The binder covers a surface made of short helical stretches, the edge of a strand and the loops around them, where arginines and a lysine lie among aliphatic side chains and a few acidic ones. The target is a ribosome-associated protein from Actinomycetes, possibly a single domain of it, and the binder is an antibody Fv. All structures and binding changes here are computed, and none is confirmed by measurement.

Target sequence: MRTVDLRPGEDSIRLGQLLKLVDAVPTGAQVKDVLVSGAVTVNGEPEERRGRQLRSGDVVSVEGHEDVRVR

Starting binder: VH: EVQLQQSGTVLARPGASVKMSCEASGYDFTYSVMHWLKKRPGQGLEWIGTIIVSVDVTSYNQRFKGKAKLTAVTSTSTAYMELSSLTNEDSAVYYCTREPDDEDDEEEEAYWGQGTTLTVSS VL: DIQMTQTTSSLSASLGDRVTISCRASQDIGNDVTWYQQKPDGTVKLLIYYADNLHSGVPSRFSGSGSGTDYSLTISNLEQEDVANYFCQQDTKFRLTFGGGTKLEIK

The two are predicted to dock like this:
Amino acid sequence: MRTVDLRPGEDSIRLGQLLKLVDAVPTGAQVKDVLVSGAVTVNGEPEERRGRQLRSGDVVSVEGHEDVRVR
Amino acid sequence: EVQLQQSGTVLARPGASVKMSCEASGYDFTYSVMHWLKKRPGQGLEWIGTIIVSVDVTSYNQRFKGKAKLTAVTSTSTAYMELSSLTNEDSAVYYCTREPDDEDDEEEEAYWGQGTTLTVSS
Amino acid sequence: DIQMTQTTSSLSASLGDRVTISCRASQDIGNDVTWYQQKPDGTVKLLIYYADNLHSGVPSRFSGSGSGTDYSLTISNLEQEDVANYFCQQDTKFRLTFGGGTKLEIK
């Protein structure tokens, strides 16, 4: 399980930014396609919104990629 | 209204360091992705680096590693770039820019700061 | 790094013309192309993002197209206010590169 640490005092990162950061998608333009394909879950639930806020403890799963925990 | 207000013109000597600022207003800076660019006369724009504010992650152009350091202070909504070991080649206009957000597509949004001119001379 | 090439550095056209400015990437960039307009006074405006999405408030005579490595900005029905430098940008994995720009003049 890979981890992404929020800046101390910050409460979230947007899903689209996280996917690009962890190299699950190379560009912002591809984020929407990946999300609508059903390849992404947050805490086991499908998520299609690139603006979904991810908080400490959230787990993101992407098909073909290592799971990511926000802390 | 979104604004990126950059710090004023800097005159510096070779070997010195300078820290310039980019103060953001009108949007939530904590979710910002900020880029820094260099523009010299007669040359194209060069990307220096990027900071993802929410996670404090930076990415640098290899040509600027060791030259530039990017930081951000969320309490003042301000991004910073420090340039060290200045030479005449560092004389340029430097811009901060923010990544467009397709959920925040408002008319007249400012995506670029006005630029900071750095002149390095002996 | 990904190179962005605009082979036309300047363009001269007449009012009412249709012009196309090309931008080529050294590899597939997944449509993550942004087009900017830099006016003579130095101000920079976002025109097109993600290759073909018109930014809010930008006149509909501007359009973007392309995929893979080849991208274009088209300006229809040229107006005097379109005198500017136009440049493309790509962003792959938060690493940016820019085209060299195309200066548009009205003759």

Binder residues are marked HC (heavy chain) or LC (light chain) and numbered sequentially along each chain, not by an antibody scheme. Residues without a chain label belong to the target. Each candidate is made from the parent, the best design so far, and compared with it.

The first candidate is HC Asp101Leu/LC Gly30Ala. HC Asp101, in CDR-H3, forms a salt bridge with Arg14, while LC Gly30, in CDR-L1, only grazes Thr27, Ala29 and Gln30. Predicted binding is weaker than the parent's. The candidate has no reliable placement on the target. Leucine may suit this polar spot poorly, having neither charge nor side-chain hydrogen bonds to offer, but the two edits cannot be separated.

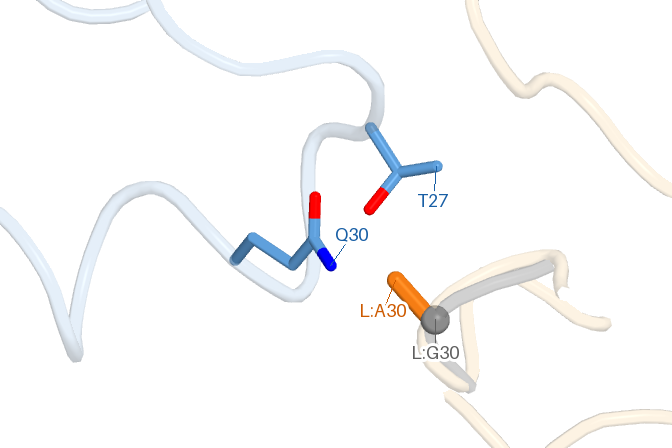
LC Gly30Ala, laid onto the parent's pose near target Thr27 and Gln30, with the old side chain gray, the new one orange and target residues blue. Only one of the repeated predictions is pictured each time, with dashes for its possible hydrogen bonds; the description keeps to bonds found in a majority of the models.

Here LC Thr92Ser is examined, at a CDR-L3 position that rests against Thr27. Binding is predicted to be diminished, and the starting design remains the parent. No dependable pose emerges. Serine keeps the hydroxyl but lacks the methyl group, so the cost may lie in lost packing or a looser loop.

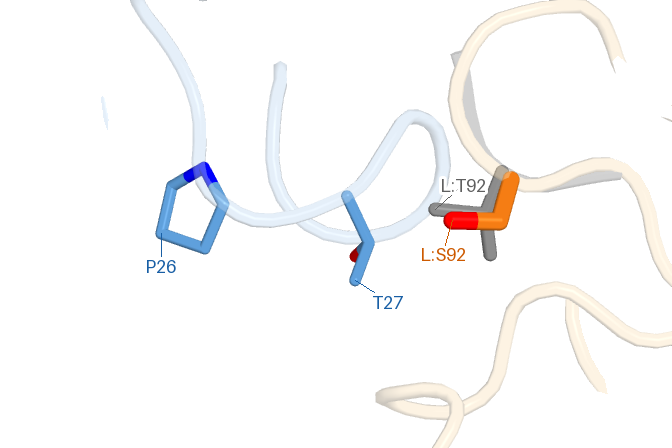
LC Thr92Ser with target Pro26 and Thr27.

HC Asp102Glu lengthens a CDR-H3 residue that lies against Arg50 and forms a salt bridge with it. Predicted affinity probably stays level, so the parent is unchanged. The glutamate keeps both interactions, and HC Glu103 now touches Arg50 and Gly51. Meanwhile HC Val57 leaves Leu21, and LC Lys93 loses its backbone hydrogen bond with Pro26. The long, flexible arginine seems able to meet either acid, with the other shifts roughly cancelling.

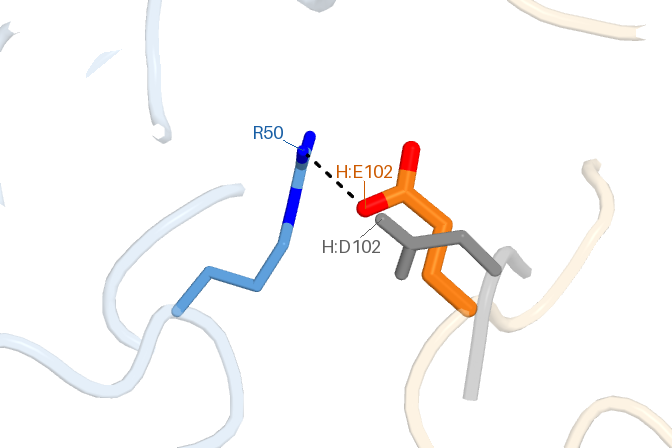
HC Asp102Glu with target Arg50.

HC Thr30Tyr/HC Glu103Asn alters a CDR-H1 threonine that contacts Glu10 and a CDR-H3 glutamate that just brushes Gly51. Put simply, this binder is expected to stick less tightly than the parent. Its position on the target is uncertain. The tyrosine could be too large beside Glu10, or the asparagine could give up a useful negative charge near Arg50.

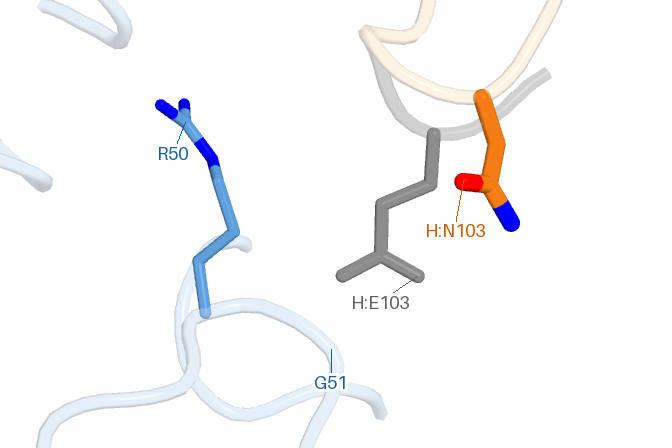
HC Glu103Asn, laid onto the parent's pose near target Arg50 and Gly51.

The next candidate is HC Ser54Val, in CDR-H2, where the serine's backbone hydrogen-bonds to the backbone of Arg7. Its computed binding is weaker than the parent's. The model cannot dock it convincingly. Although the bond does not involve the side chain, it needs the two main chains close together, and a bulkier residue may hold them apart.

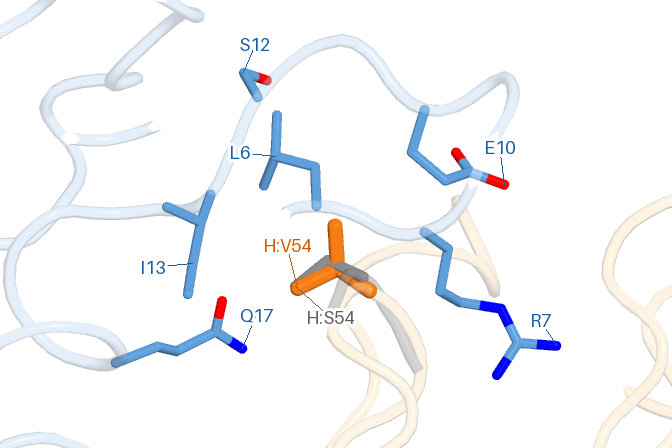
HC Ser54Val among target Leu6, Arg7, Glu10, Ser12, Ile13 and Gln17.

HC Asp102Pro replaces the aspartate that both leans on Arg50 and pairs with its charge. Predicted binding is enhanced, and this candidate becomes the parent. The proline still lies against Arg50, without a salt bridge, and HC Glu103 settles onto Gly51. Since glutamate kept the charge and brought no gain, the benefit plausibly comes from the ring restricting the backbone of an acidic, probably mobile loop. An exposed salt bridge can be worth little when water solvates both partners well.

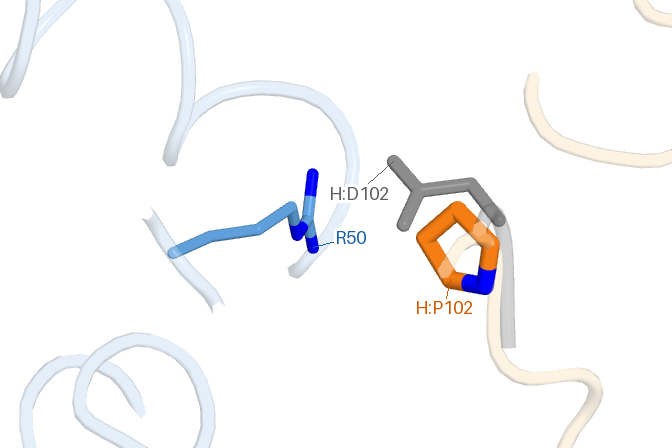
HC Asp102Pro with target Arg50.

HC Ser54Leu/LC Asn31Met comes next. In this parent, HC Ser54 touches Ile13 as well as making its backbone bond to Arg7, and LC Asn31, in CDR-L1, hardly reaches Ala29. Predicted affinity probably sinks far below the parent's. There is no trustworthy pose to inspect. Crowding at HC 54 would agree with the valine result, though the methionine may contribute.

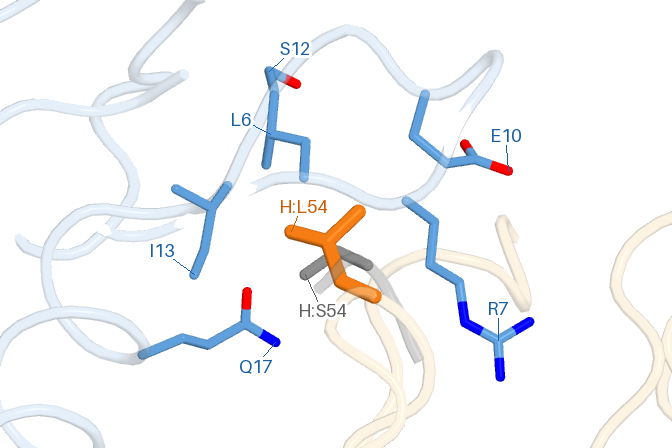
HC Ser54Leu among target Leu6, Arg7, Glu10, Ser12, Ile13 and Gln17.

LC Tyr50Leu/LC Phe94Glu exchanges two aromatic residues. LC Tyr50, in CDR-L2, covers Gly28, Ala29 and Arg50 and hydrogen-bonds to that arginine, while LC Phe94, in CDR-L3, sits on Lys20 and Leu21. The pair is predicted to make the binder stick far less tightly. The complex no longer takes a well-defined form. Leucine lacks the tyrosine's flat face and hydroxyl, and glutamate puts a charge against Leu21. Either could account for the loss.

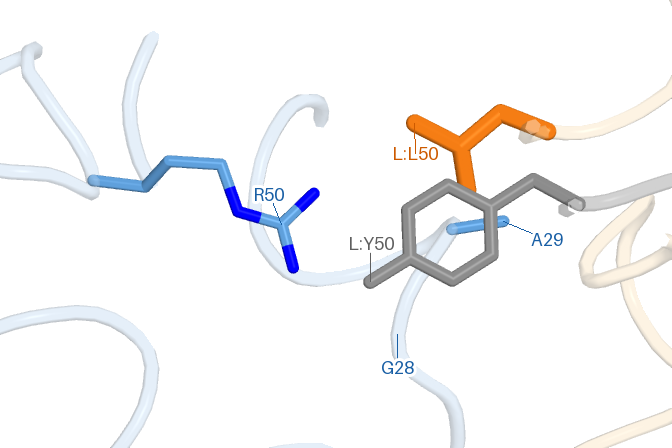
LC Tyr50Leu with target Gly28, Ala29 and Arg50.

The HC Asp101Glu candidate adds a methylene to the acid that pairs with Arg14. Its modelled binding is stronger than the parent's, and it takes over as parent, with HC Pro102 retained. The glutamate hydrogen-bonds to Gln17 instead of bridging to Arg14. The extra reach appears to let it find a different polar partner, an option leucine did not have. In this design HC Asp104 forms a salt bridge with Arg14, which may make the exchange affordable.

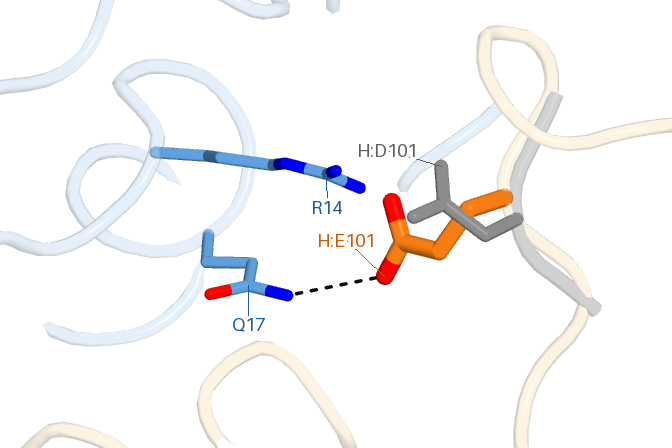
HC Asp101Glu with target Arg14 and Gln17.

HC Asp104Asn swaps that CDR-H3 partner of Arg14 for an amide of nearly the same shape. Binding is diminished in the prediction, and the parent stands. The asparagine makes only marginal contact with Arg14, and HC Pro102 comes away from Arg50. With size essentially constant, the charge is the likely cause: it may anchor the loop as well as attract the arginine.

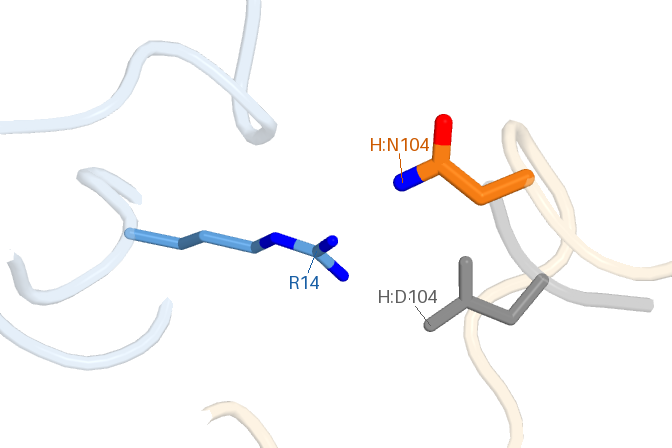
HC Asp104Asn with target Arg14.

HC Thr30Ile/LC Gly30Phe changes the threonine lying against Glu10 and the glycine at the fringe of Thr27, Ala29 and Gln30. Predicted affinity probably rises far above the parent's, and both edits are carried forward. The isoleucine keeps the contact with Glu10. The phenylalanine spreads over Pro26, Thr27 and Gln30, and its backbone hydrogen-bonds to the latter two. In exchange, HC Ile52 and HC Val57 lose touch with Leu21, and the backbone bond between LC Lys93 and Pro26 disappears. A ring covering previously unused surface, beyond an alanine's reach, is an attractive explanation, but neither edit is tested alone.

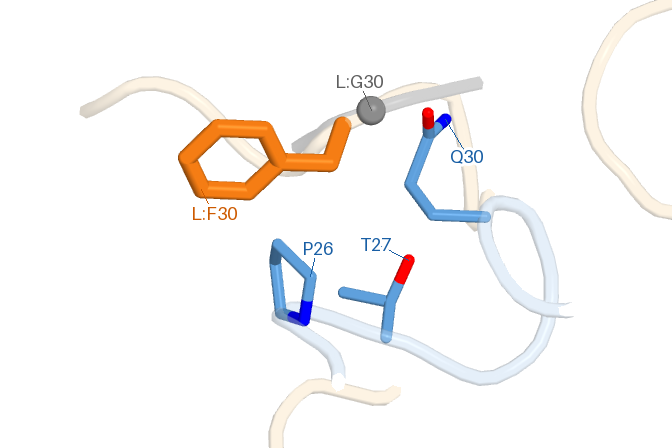
LC Gly30Phe with target Pro26, Thr27 and Gln30.

HC Ile30Ser/LC Lys93Asn shortens the isoleucine beside Glu10 and the CDR-L3 lysine that rests on Asp23. This binder is expected to hold the target much less tightly than the parent. No binding arrangement can be assigned with confidence. Serine offers less surface for packing, and asparagine removes a positive charge next to a target acid, but this candidate cannot apportion the loss.

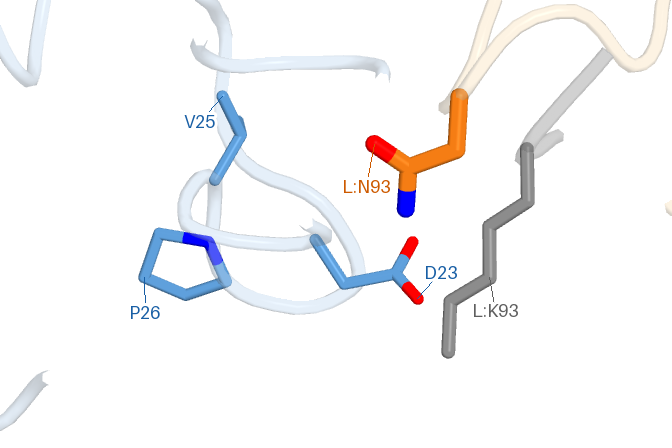
LC Lys93Asn with target Asp23, Val25 and Pro26.

The following candidate is HC Ile30Asn/HC Glu103Tyr. HC Ile30 contacts Glu10, and HC Glu103 by now lies against Arg50 and Gly51, with a hydrogen bond to the glycine's backbone. Computed binding is far weaker than the parent's. The pose is again unresolved. Tyrosine may be unable to reproduce the glutamate's fit near Arg50, and asparagine may pack less well than isoleucine. As before, HC 30 and HC 103 change together, so their effects stay entangled.

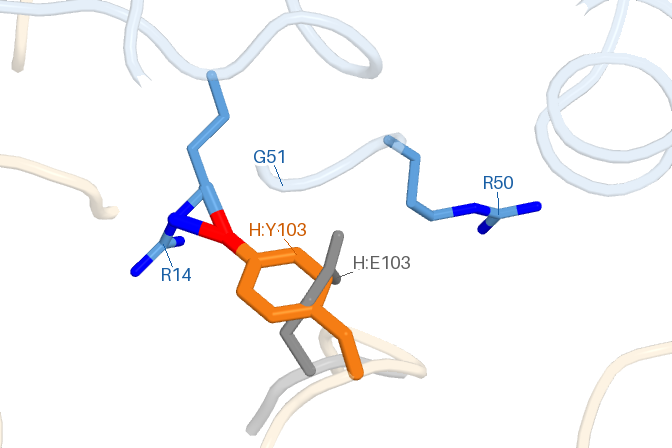
HC Glu103Tyr with target Arg14, Arg50 and Gly51.

Here LC Lys93Asn is examined alone, replacing the lysine that lies on Asp23. Predicted binding is greatly diminished. The model finds no secure placement. This edit is thus enough for a large loss, and its earlier pairing with HC Ile30Ser says little about the serine. The lysine's length or charge probably matters, although the salt bridge it made with Asp23 in the starting design is not seen in this parent.

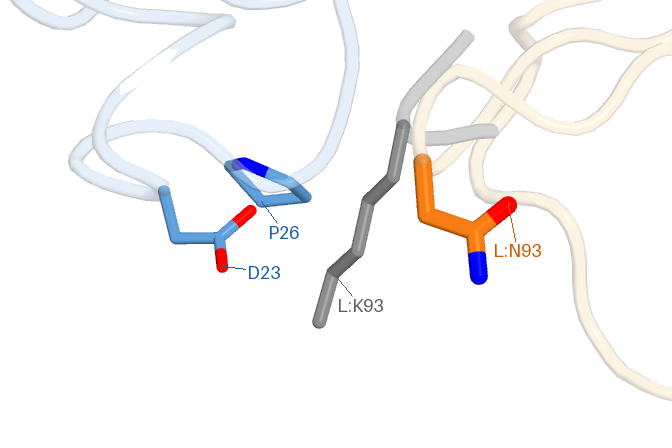
LC Lys93Asn, laid onto the parent's pose near target Asp23 and Pro26.

HC Ile52Leu/HC Asp104Ser involves a CDR-H2 isoleucine that only skims Leu21 and the aspartate bridged to Arg14. Predicted affinity probably falls below the parent's. The leucine remains as distant from Leu21, and the serine makes no consistent contact. HC Glu101 switches from Gln17 to a salt bridge with Arg14, and HC Glu103 loses both its packing and its hydrogen bond at Gly51. The loop appears to rearrange to cover the arginine at the expense of other contacts. That fits the asparagine result at HC 104, though a share for the leucine cannot be excluded.

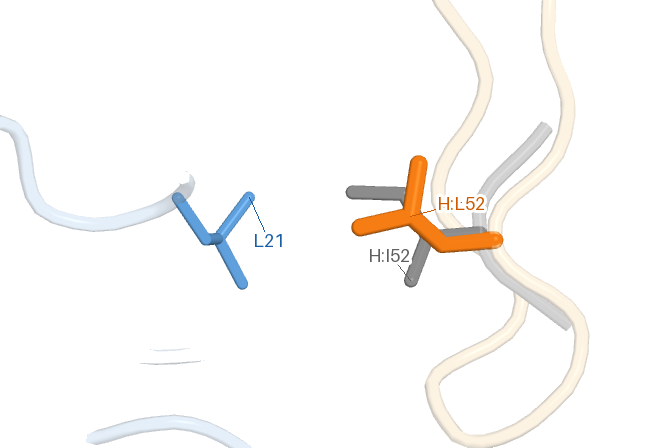
HC Ile52Leu with target Leu21.

LC Lys93Ile puts a branched hydrocarbon in place of the lysine against Asp23. Put simply, the edit is predicted to make the binder stick far less tightly. It yields no credible pose. A polar and a nonpolar replacement now give similarly large losses, which points to what both lack: a long side chain with a positive tip.

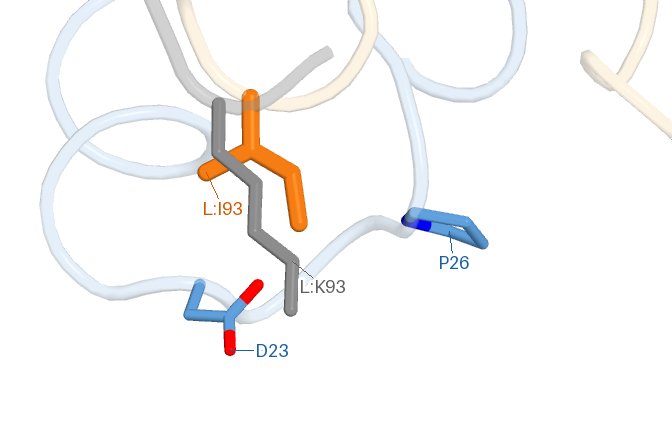
LC Lys93Ile with target Asp23 and Pro26.

The best design overall combines HC Thr30Ile/HC Asp101Glu/HC Asp102Pro/LC Gly30Phe. It is predicted to bind far better than the starting design, and its interface is modelled with confidence.

Final binder: VH: EVQLQQSGTVLARPGASVKMSCEASGYDFIYSVMHWLKKRPGQGLEWIGTIIVSVDVTSYNQRFKGKAKLTAVTSTSTAYMELSSLTNEDSAVYYCTREPEPEDDEEEEAYWGQGTTLTVSS VL: DIQMTQTTSSLSASLGDRVTISCRASQDIFNDVTWYQQKPDGTVKLLIYYADNLHSGVPSRFSGSGSGTDYSLTISNLEQEDVANYFCQQDTKFRLTFGGGTKLEIK

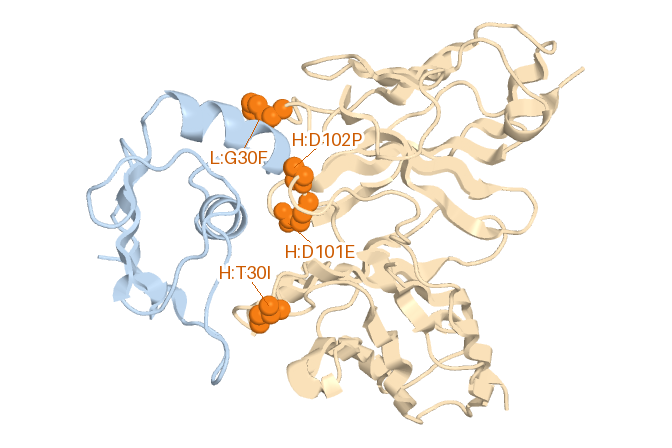
The whole final complex, with the target pale blue, the binder pale orange and the side chains that differ from the start as orange spheres.

The predictions favor a binder that meets this target's charges at particular places. They support an acid at HC 104 for Arg14, glutamate at HC 101 to reach Gln17, and lysine at LC 93 beside Asp23. At HC 102 they prefer proline to either acid against Arg50. HC Glu103 fits at Gly51, though it is only ever changed alongside another edit. The modelled interface also rests on untested contacts: HC Glu99 and LC Asp91 with Lys20, HC Asp56 with Arg7, HC Tyr31 around Ser12, Arg14 and Gln53, and LC Asp32 along Thr27 to Ala29.

Around these polar anchors, the predictions favor aromatic cover from LC Phe30 over Pro26, Thr27 and Gln30, LC Tyr50 by Arg50, and LC Phe94 over Lys20 and Leu21, together with isoleucine at HC 30, all on the evidence of paired edits. They favor a small serine at HC 54, where the backbones meet, and threonine over serine at LC 92 in the starting design. They argue against adding bulk at HC 54, neutralizing HC 104, replacing LC Lys93 with a shorter neutral residue, or removing LC Tyr50 and LC Phe94 together.